Mutating a minibinder against a Desulfitibacter anti-sigma factor antagonist

The target is an anti-sigma factor antagonist from Desulfitibacter.

Target sequence: MVITIAGELDLRVADKLRTELDELINKNPGKDLILDFSNVNFIDSSGLGVLLGRYKKLHPSGTKIYIKEVQPQVKRVLELSGIMRLLKVTEQQMDI

Starting binder sequence: PSPRARRDAARKAEIRAAFRREAATLRAVIERLRDGPNRELYREAKLMLFVAEDIIRYIQHLEVDSAEFFEENFSELFEKFLRRVDQ

A model of the two together, with the target as the first chain:
């Protein structure tokens, strides 16, 4: 199940993001989540907390969360938060 | 507030204090590096400070075990970073 997210993942949107992810999870039991971050340009601890909370919710059932197409600046924040220890994260590819 | 809520608030206050100490150290490191040649260490210090200050600001909105997760990971990276700055 691929979910496209865009913009800034901060306190303003954290509750809405949590609610929308939970609705999709409930409608698609047992399906892994692939979060497309190609248009995510910012994340803070509020957004990180939503991601961590969904990991904790899904981990006991073996359901996985992936984050793909992460911009470099957002990847560095994910690294410093420790979330990359729990979630598989792939970086946005640059044109050569 | 419940005994659990008081315990969680106290734990989050300890975590906030740890991040405040780390943020203060990072501010000093940033000043040392501001006009120096090592632009990667400078940028890394600035990013670590952003993460620490963000957590300090918004910790009341975090579950306590999320705050603990962030502090444990950050503390490890912070100590490794300081060793690189001091070499």
């Amino acid at each position: 199940m691929v979910i496209t997210i865009a913009g800034e993942l901060d306190l303003r949107v954290a509750d809405k993001l949590r609610t929308e992810l939970d609705e999709l999870i409930n409608k698609n039991p047992g399906k892994d989540l692939i979060l497309d971050f190609s248009n995510v340009n910012f994340i803070d601890s509020s957004g990180l907390g939503v991601l961590l909370g969904r990991y904790k919710k899904l981990h006991p059932s073996g359901t996985k969360i992936y984050i793909k197409e992460v911009q470099p600046q957002v990847k560095r924040v994910l690294e410093l938060s420790g979330i990359m220890r729990l979630l598989k994260v792939t970086e946005q590819q640059m044109d050569i | 507030p419940s005994p659990r809520a008081r315990r969680d608030a106290a734990r989050k206050a300890e975590i906030r204090a740890a991040f405040r100490r780390e943020a203060a150290t990072l501010r000093a490191v940033i000043e040392r590096l501001r006009d120096g040649p090592n632009r990667e260490l400078y940028r890394e210090a600035k990013l670590m400070l952003f993460v620490a200050e963000d957590i300090i600001r918004y910790i009341q909105h975090l579950e306590v075990d999320s705050a603990e997760f962030f502090e444990e990971n950050f503390s490890e990276l912070f100590e490794k970073f300081l060793r690189r700055v001091d070499q």

All structures and binding effects described here were computed, not measured.

The first trial made the mutation A28E in the binder's first helix, where the alanine had no lasting contact with the target. The change was predicted to be harmless. The glutamate found no partner either, and the starting design remained the current lead.

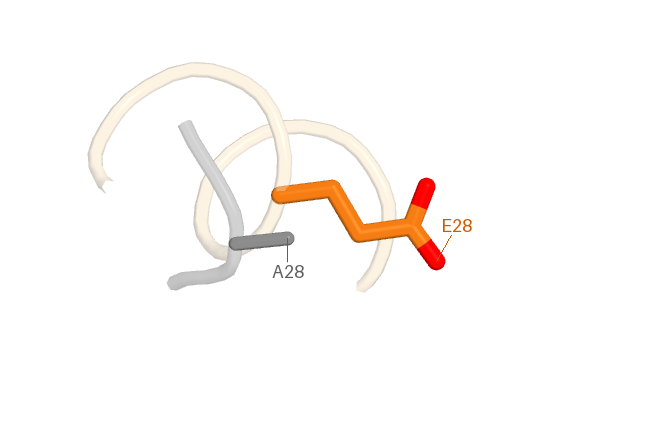
A28E, with the old side chain in gray and the new one in orange; target residues, blue in these close-ups, are too distant to appear. Each close-up shows one of several predicted models, with close polar atoms joined by dashes; the discussion ignores those that don't recur across predictions.

The second trial, Y58N, replaced a tyrosine in the binder's second helix that rested against the target's loop residue L11. Predicted affinity was higher, and this variant became the current lead. The asparagine gave up L11 and formed a hydrogen bond with the target's S45. A short amide suits a serine neighbor, and this polar pairing was probably worth more than the ring's hydrophobic contact.

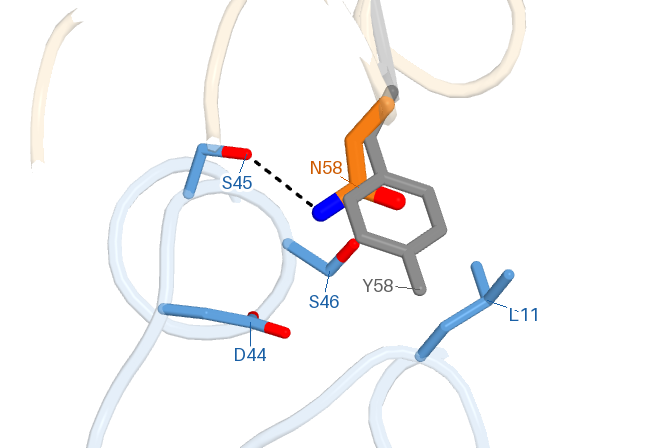
Y58N beside target residues L11, D44, S45 and S46.

Next came E63A, in the loop after the binder's second helix, where the glutamate made no consistent target contact. Predicted binding was essentially unchanged. The alanine also stayed clear of the target, and the mutation was not kept.

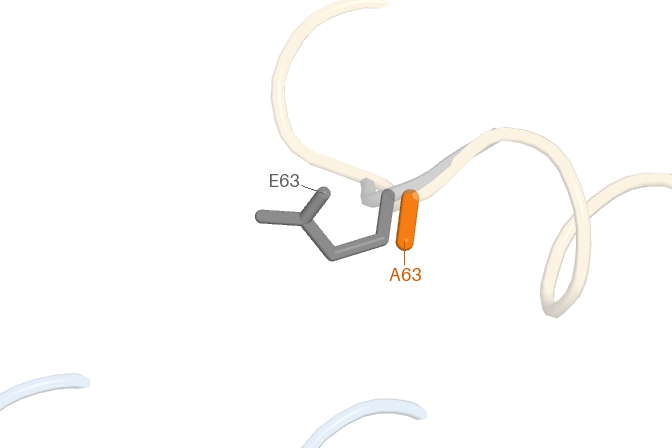
E63A, with no target residue near enough to be drawn.

In the fourth trial, N58R replaced the binder asparagine that hydrogen-bonded to the target's S45. This was expected to reduce affinity, so N58 stayed. The arginine formed a salt bridge with the target's D44, and the binder's E63 gained one with the target's K56, while the binder's L62 lost contact with S45. Exposed salt bridges often yield little because water competes for both charges, and these apparently did not repay the losses at S45.

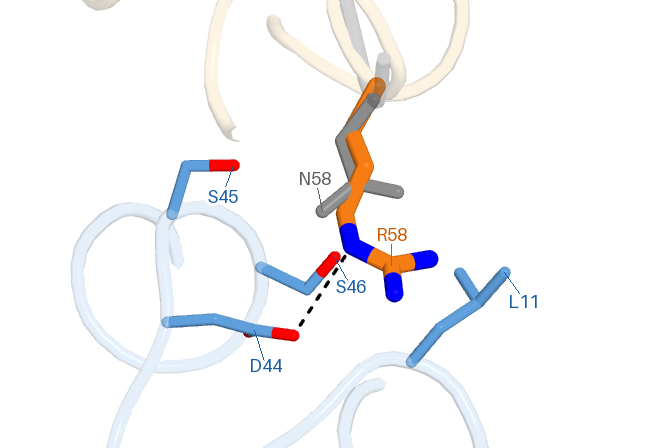
N58R with target residues L11, D44, S45 and S46.

The fifth trial, N58A, cut the same hydrogen-bonding asparagine back to a methyl group. Predicted binding was weaker, and the current lead stood. Alanine only grazed the target's S45 and S46. Since so small a residue is unlikely to clash, the result suggests that asparagine contributed something of its own, beyond removing the tyrosine's bulk.

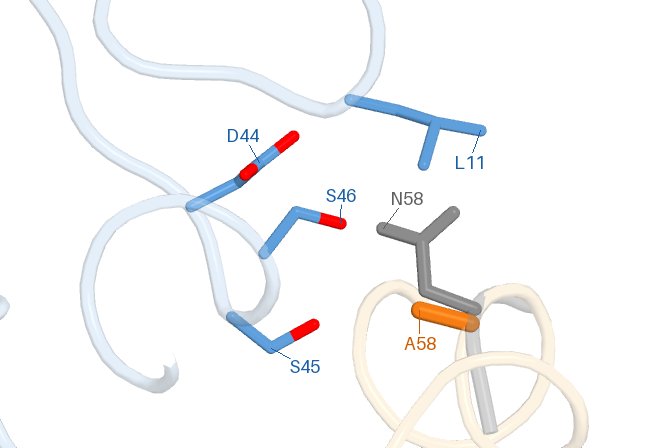
N58A near target residues L11, D44, S45 and S46.

The sixth trial made F74L in the binder's third helix, where the phenylalanine just brushed the target's L80. The mutation was predicted to be harmful and was dropped. The leucine actually sat more fully against L80, so the contacts do not explain the outcome. The ring may have helped support the binder's own helices.

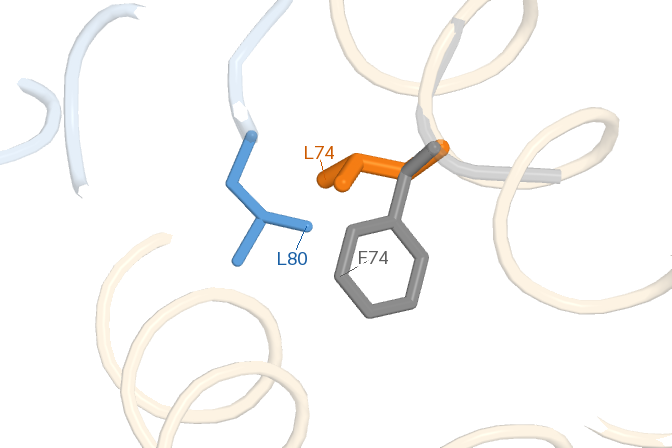
F74L next to the target's L80.

Further along the third helix, E76H replaced a binder glutamate that formed a salt bridge with the target's R85. Predicted affinity stayed about level, and the current lead was retained. Histidine made no stable target contact, which suggests that the bridge had contributed little.

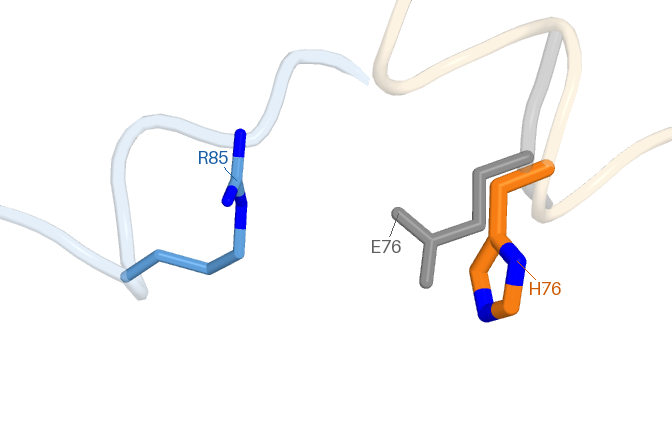
E76H and the target's R85.

The eighth trial was D54R, in the binder's second helix. The aspartate lay against the target's D44 and S45 and hydrogen-bonded to both the backbone and side chain of S45, but it also held its negative charge close to that of D44. The swap was expected neither to help nor to hurt, and was not kept. Arginine lay along the target's F42 and D44, formed a salt bridge with D44, and bonded to S45 through its own backbone. The binder's I55 also reached S45, and its N58 gained hydrogen bonds to the target's D44 and S46. Losing the aspartate's hydrogen bonds and accommodating a long, flexible side chain may have canceled these gains.

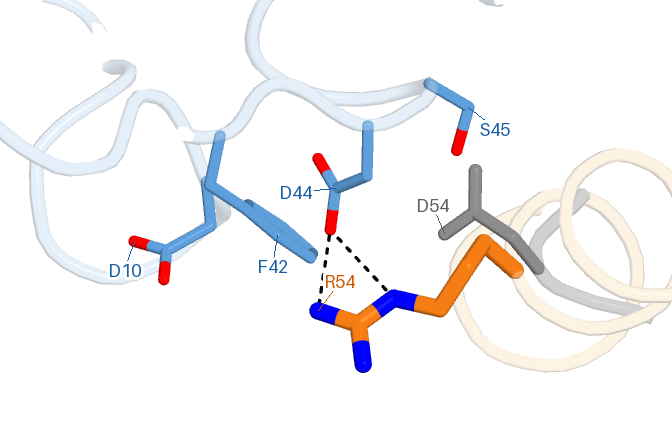
D54R among target residues D10, F42, D44 and S45.

The ninth trial, D54S, replaced the same aspartate, with its bonds to the target's S45 and its like charge beside D44. It was expected to enhance affinity and became the current lead, now carrying both Y58N and D54S. Serine kept the hydrogen bonds to the backbone and side chain of S45 and added one from its own backbone. The binder's F50 gained contact with the target's D44 and V77, and its I55 met S45, although its L62 lost that contact. Arginine had also removed the repulsion without a net predicted gain, so serine's advantage probably lay in doing so while staying small and preserving the hydrogen bonds.

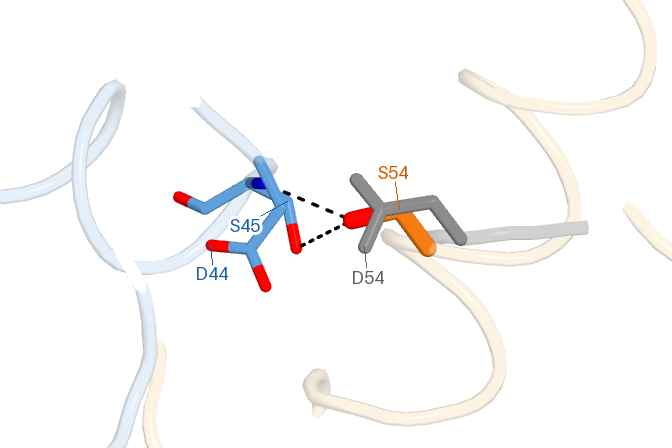
D54S beside target residues D44 and S45.

The tenth trial, A5E, changed an alanine near the start of the binder's first helix that did not engage the target. It was predicted to be harmless. The glutamate likewise remained away from the interface, and it was not carried forward.

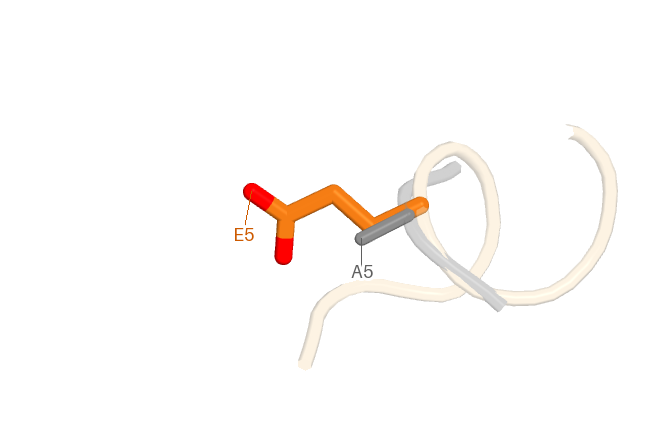
A5E, with no target residue within drawing range.

In the eleventh trial, F70D replaced a phenylalanine in the binder's third helix that nestled against the target's L48, G49, L52 and S81. Predicted binding was far weaker, and the mutation was rejected. The variant could not be placed on the target with confidence, so its contacts are unknown. The likely cause was the exchange of a hydrophobic ring for a charge, which is costly to strip of water and bury against leucines.

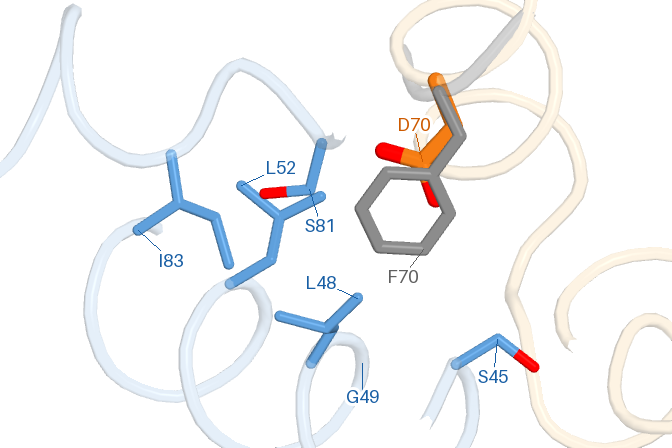
F70D laid onto the earlier design's pose, with target residues S45, L48, G49, L52, S81 and I83.

The twelfth trial, N58I, returned to the binder asparagine that hydrogen-bonded to the target's S45. Predicted affinity was much lower, and N58 was retained. Isoleucine pressed against S45 but had no polar group to offer it. The binder's S54 still touched S45 but lost hydrogen bonds to its backbone and side chain, and the binder's I55 lost contact with it. New contacts, from the binder's E44 to the target's R76 and from the binder's V51 to the target's S81, did not compensate. The branched, nonpolar side chain seems to have shifted the pose and disrupted the bonding around S45.

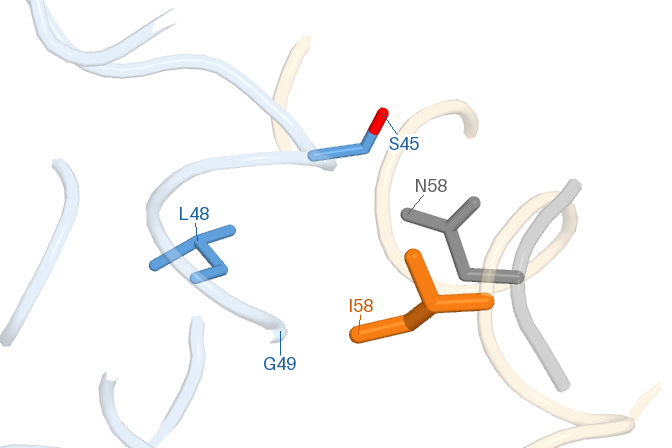
N58I, with the old binder laid onto the new pose and target residues S45, L48 and G49 drawn.

The thirteenth trial made N73L in the binder's third helix. This asparagine hydrogen-bonded to the backbone of the target's L80 and lay against its S81 and G82. The mutation was expected to hurt greatly and was discarded. Leucine kept only the G82 contact, and the binder's V51 came away from L80, although a salt bridge appeared between the binder's E44 and the target's R76. Leucine resembles asparagine in size but cannot hydrogen-bond through its side chain, so it probably left the target's backbone without a partner and loosened the neighboring fit.

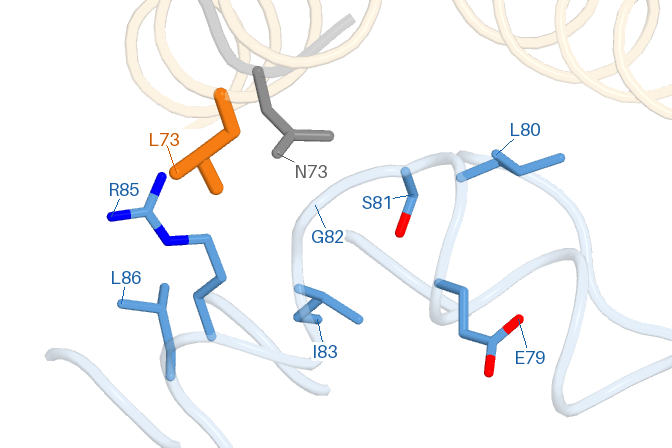
N73L with target residues E79, L80, S81, G82, I83, R85 and L86.

The fourteenth trial, E76P, put proline in place of the binder glutamate paired with the target's R85. Predicted binding hardly changed, and the current lead stayed. Proline had no regular target contact, and the binder's F70 lost touch with the target's G49. The salt bridge again looked dispensable, though proline tends to strain helices and its tolerance here deserves caution.

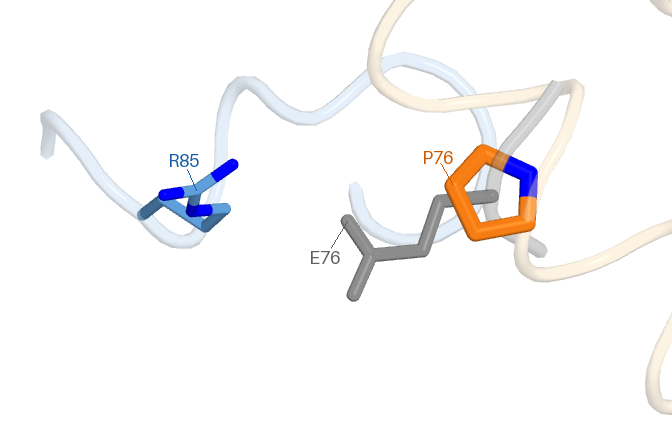
E76P and the target's R85.

The fifteenth trial was F70I, at the binder phenylalanine covering the target's L48, G49, L52 and S81. It was predicted to be harmless, but offered no clear gain and was not kept. Isoleucine held on to L52 and S81 while giving up L48 and G49, and the binder's L62 regained contact with the target's S45. Set beside the aspartate result, this suggests that the position needs hydrophobic bulk more than an aromatic ring.

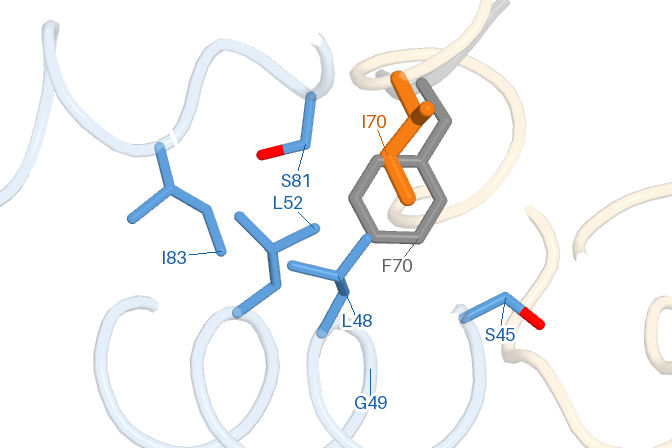
F70I among target residues S45, L48, G49, L52, S81 and I83.

In the sixteenth trial, E76A trimmed the binder glutamate that bridged to the target's R85. Predicted affinity was about the same, leaving the current lead in place. Alanine did not engage the target. Histidine, proline and alanine had now all lost the bridge at no evident cost, so it was probably peripheral.

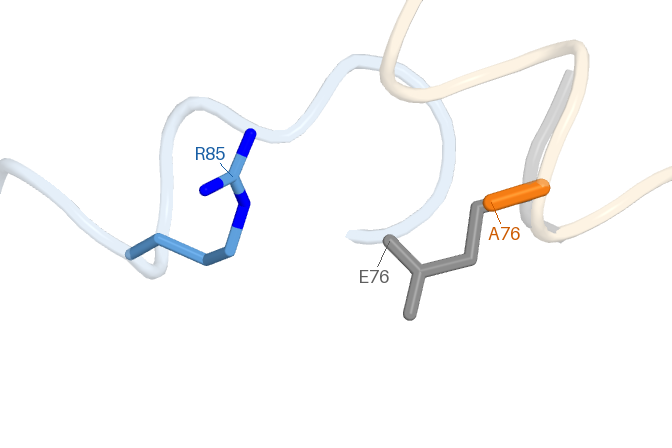
E76A and the target's R85.

The best design overall carried Y58N and D54S. Its predicted binding was far stronger than that of the starting design, and its interface was modeled with confidence.

Final binder sequence: PSPRARRDAARKAEIRAAFRREAATLRAVIERLRDGPNRELYREAKLMLFVAESIIRNIQHLEVDSAEFFEENFSELFEKFLRRVDQ

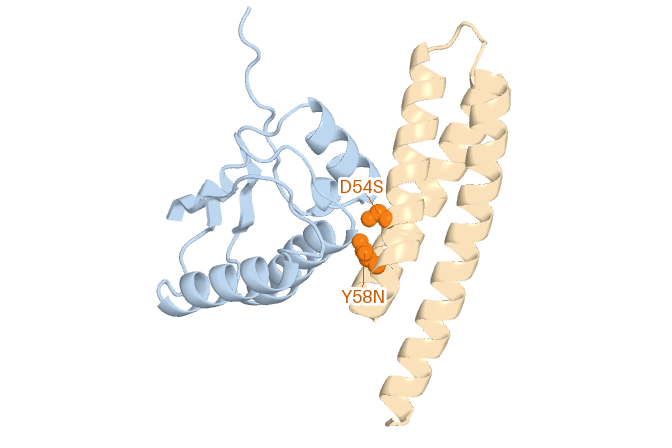
The final complex, with the target in pale blue, the binder in pale orange and the side chains that differ from the start as orange spheres.

The predictions favor small, neutral hydrogen-bonding side chains facing the target's D44 and S45: serine at binder position 54 and asparagine at 58. They argue against an acid at 54, and arginine there brought no net benefit. At 58, tyrosine, arginine, alanine and isoleucine all gave weaker predicted binding than asparagine.

On the binder's third helix, the predictions favor a bulky hydrophobic residue at 70, either phenylalanine or isoleucine, against the target's L52 and S81, and strongly disfavor aspartate there. They also favor keeping N73 to bond with the backbone of the target's L80, and keeping F74, with leucine best avoided at both. In the model, the binder's L47, M48, V51 and L77 surround the target's L80, its F50 meets the target's F42 and V77, its F69 covers the target's L52, I83 and L86, and its D65 pairs with the target's K56, though none of these binder residues was mutated. Binder positions 5, 28, 63 and 76 tolerated the changes tried. Overall, the predictions favor hydrophobic cover for the target's leucines and well-placed hydrogen bonds to its S45 and L80 backbone over additional surface salt bridges.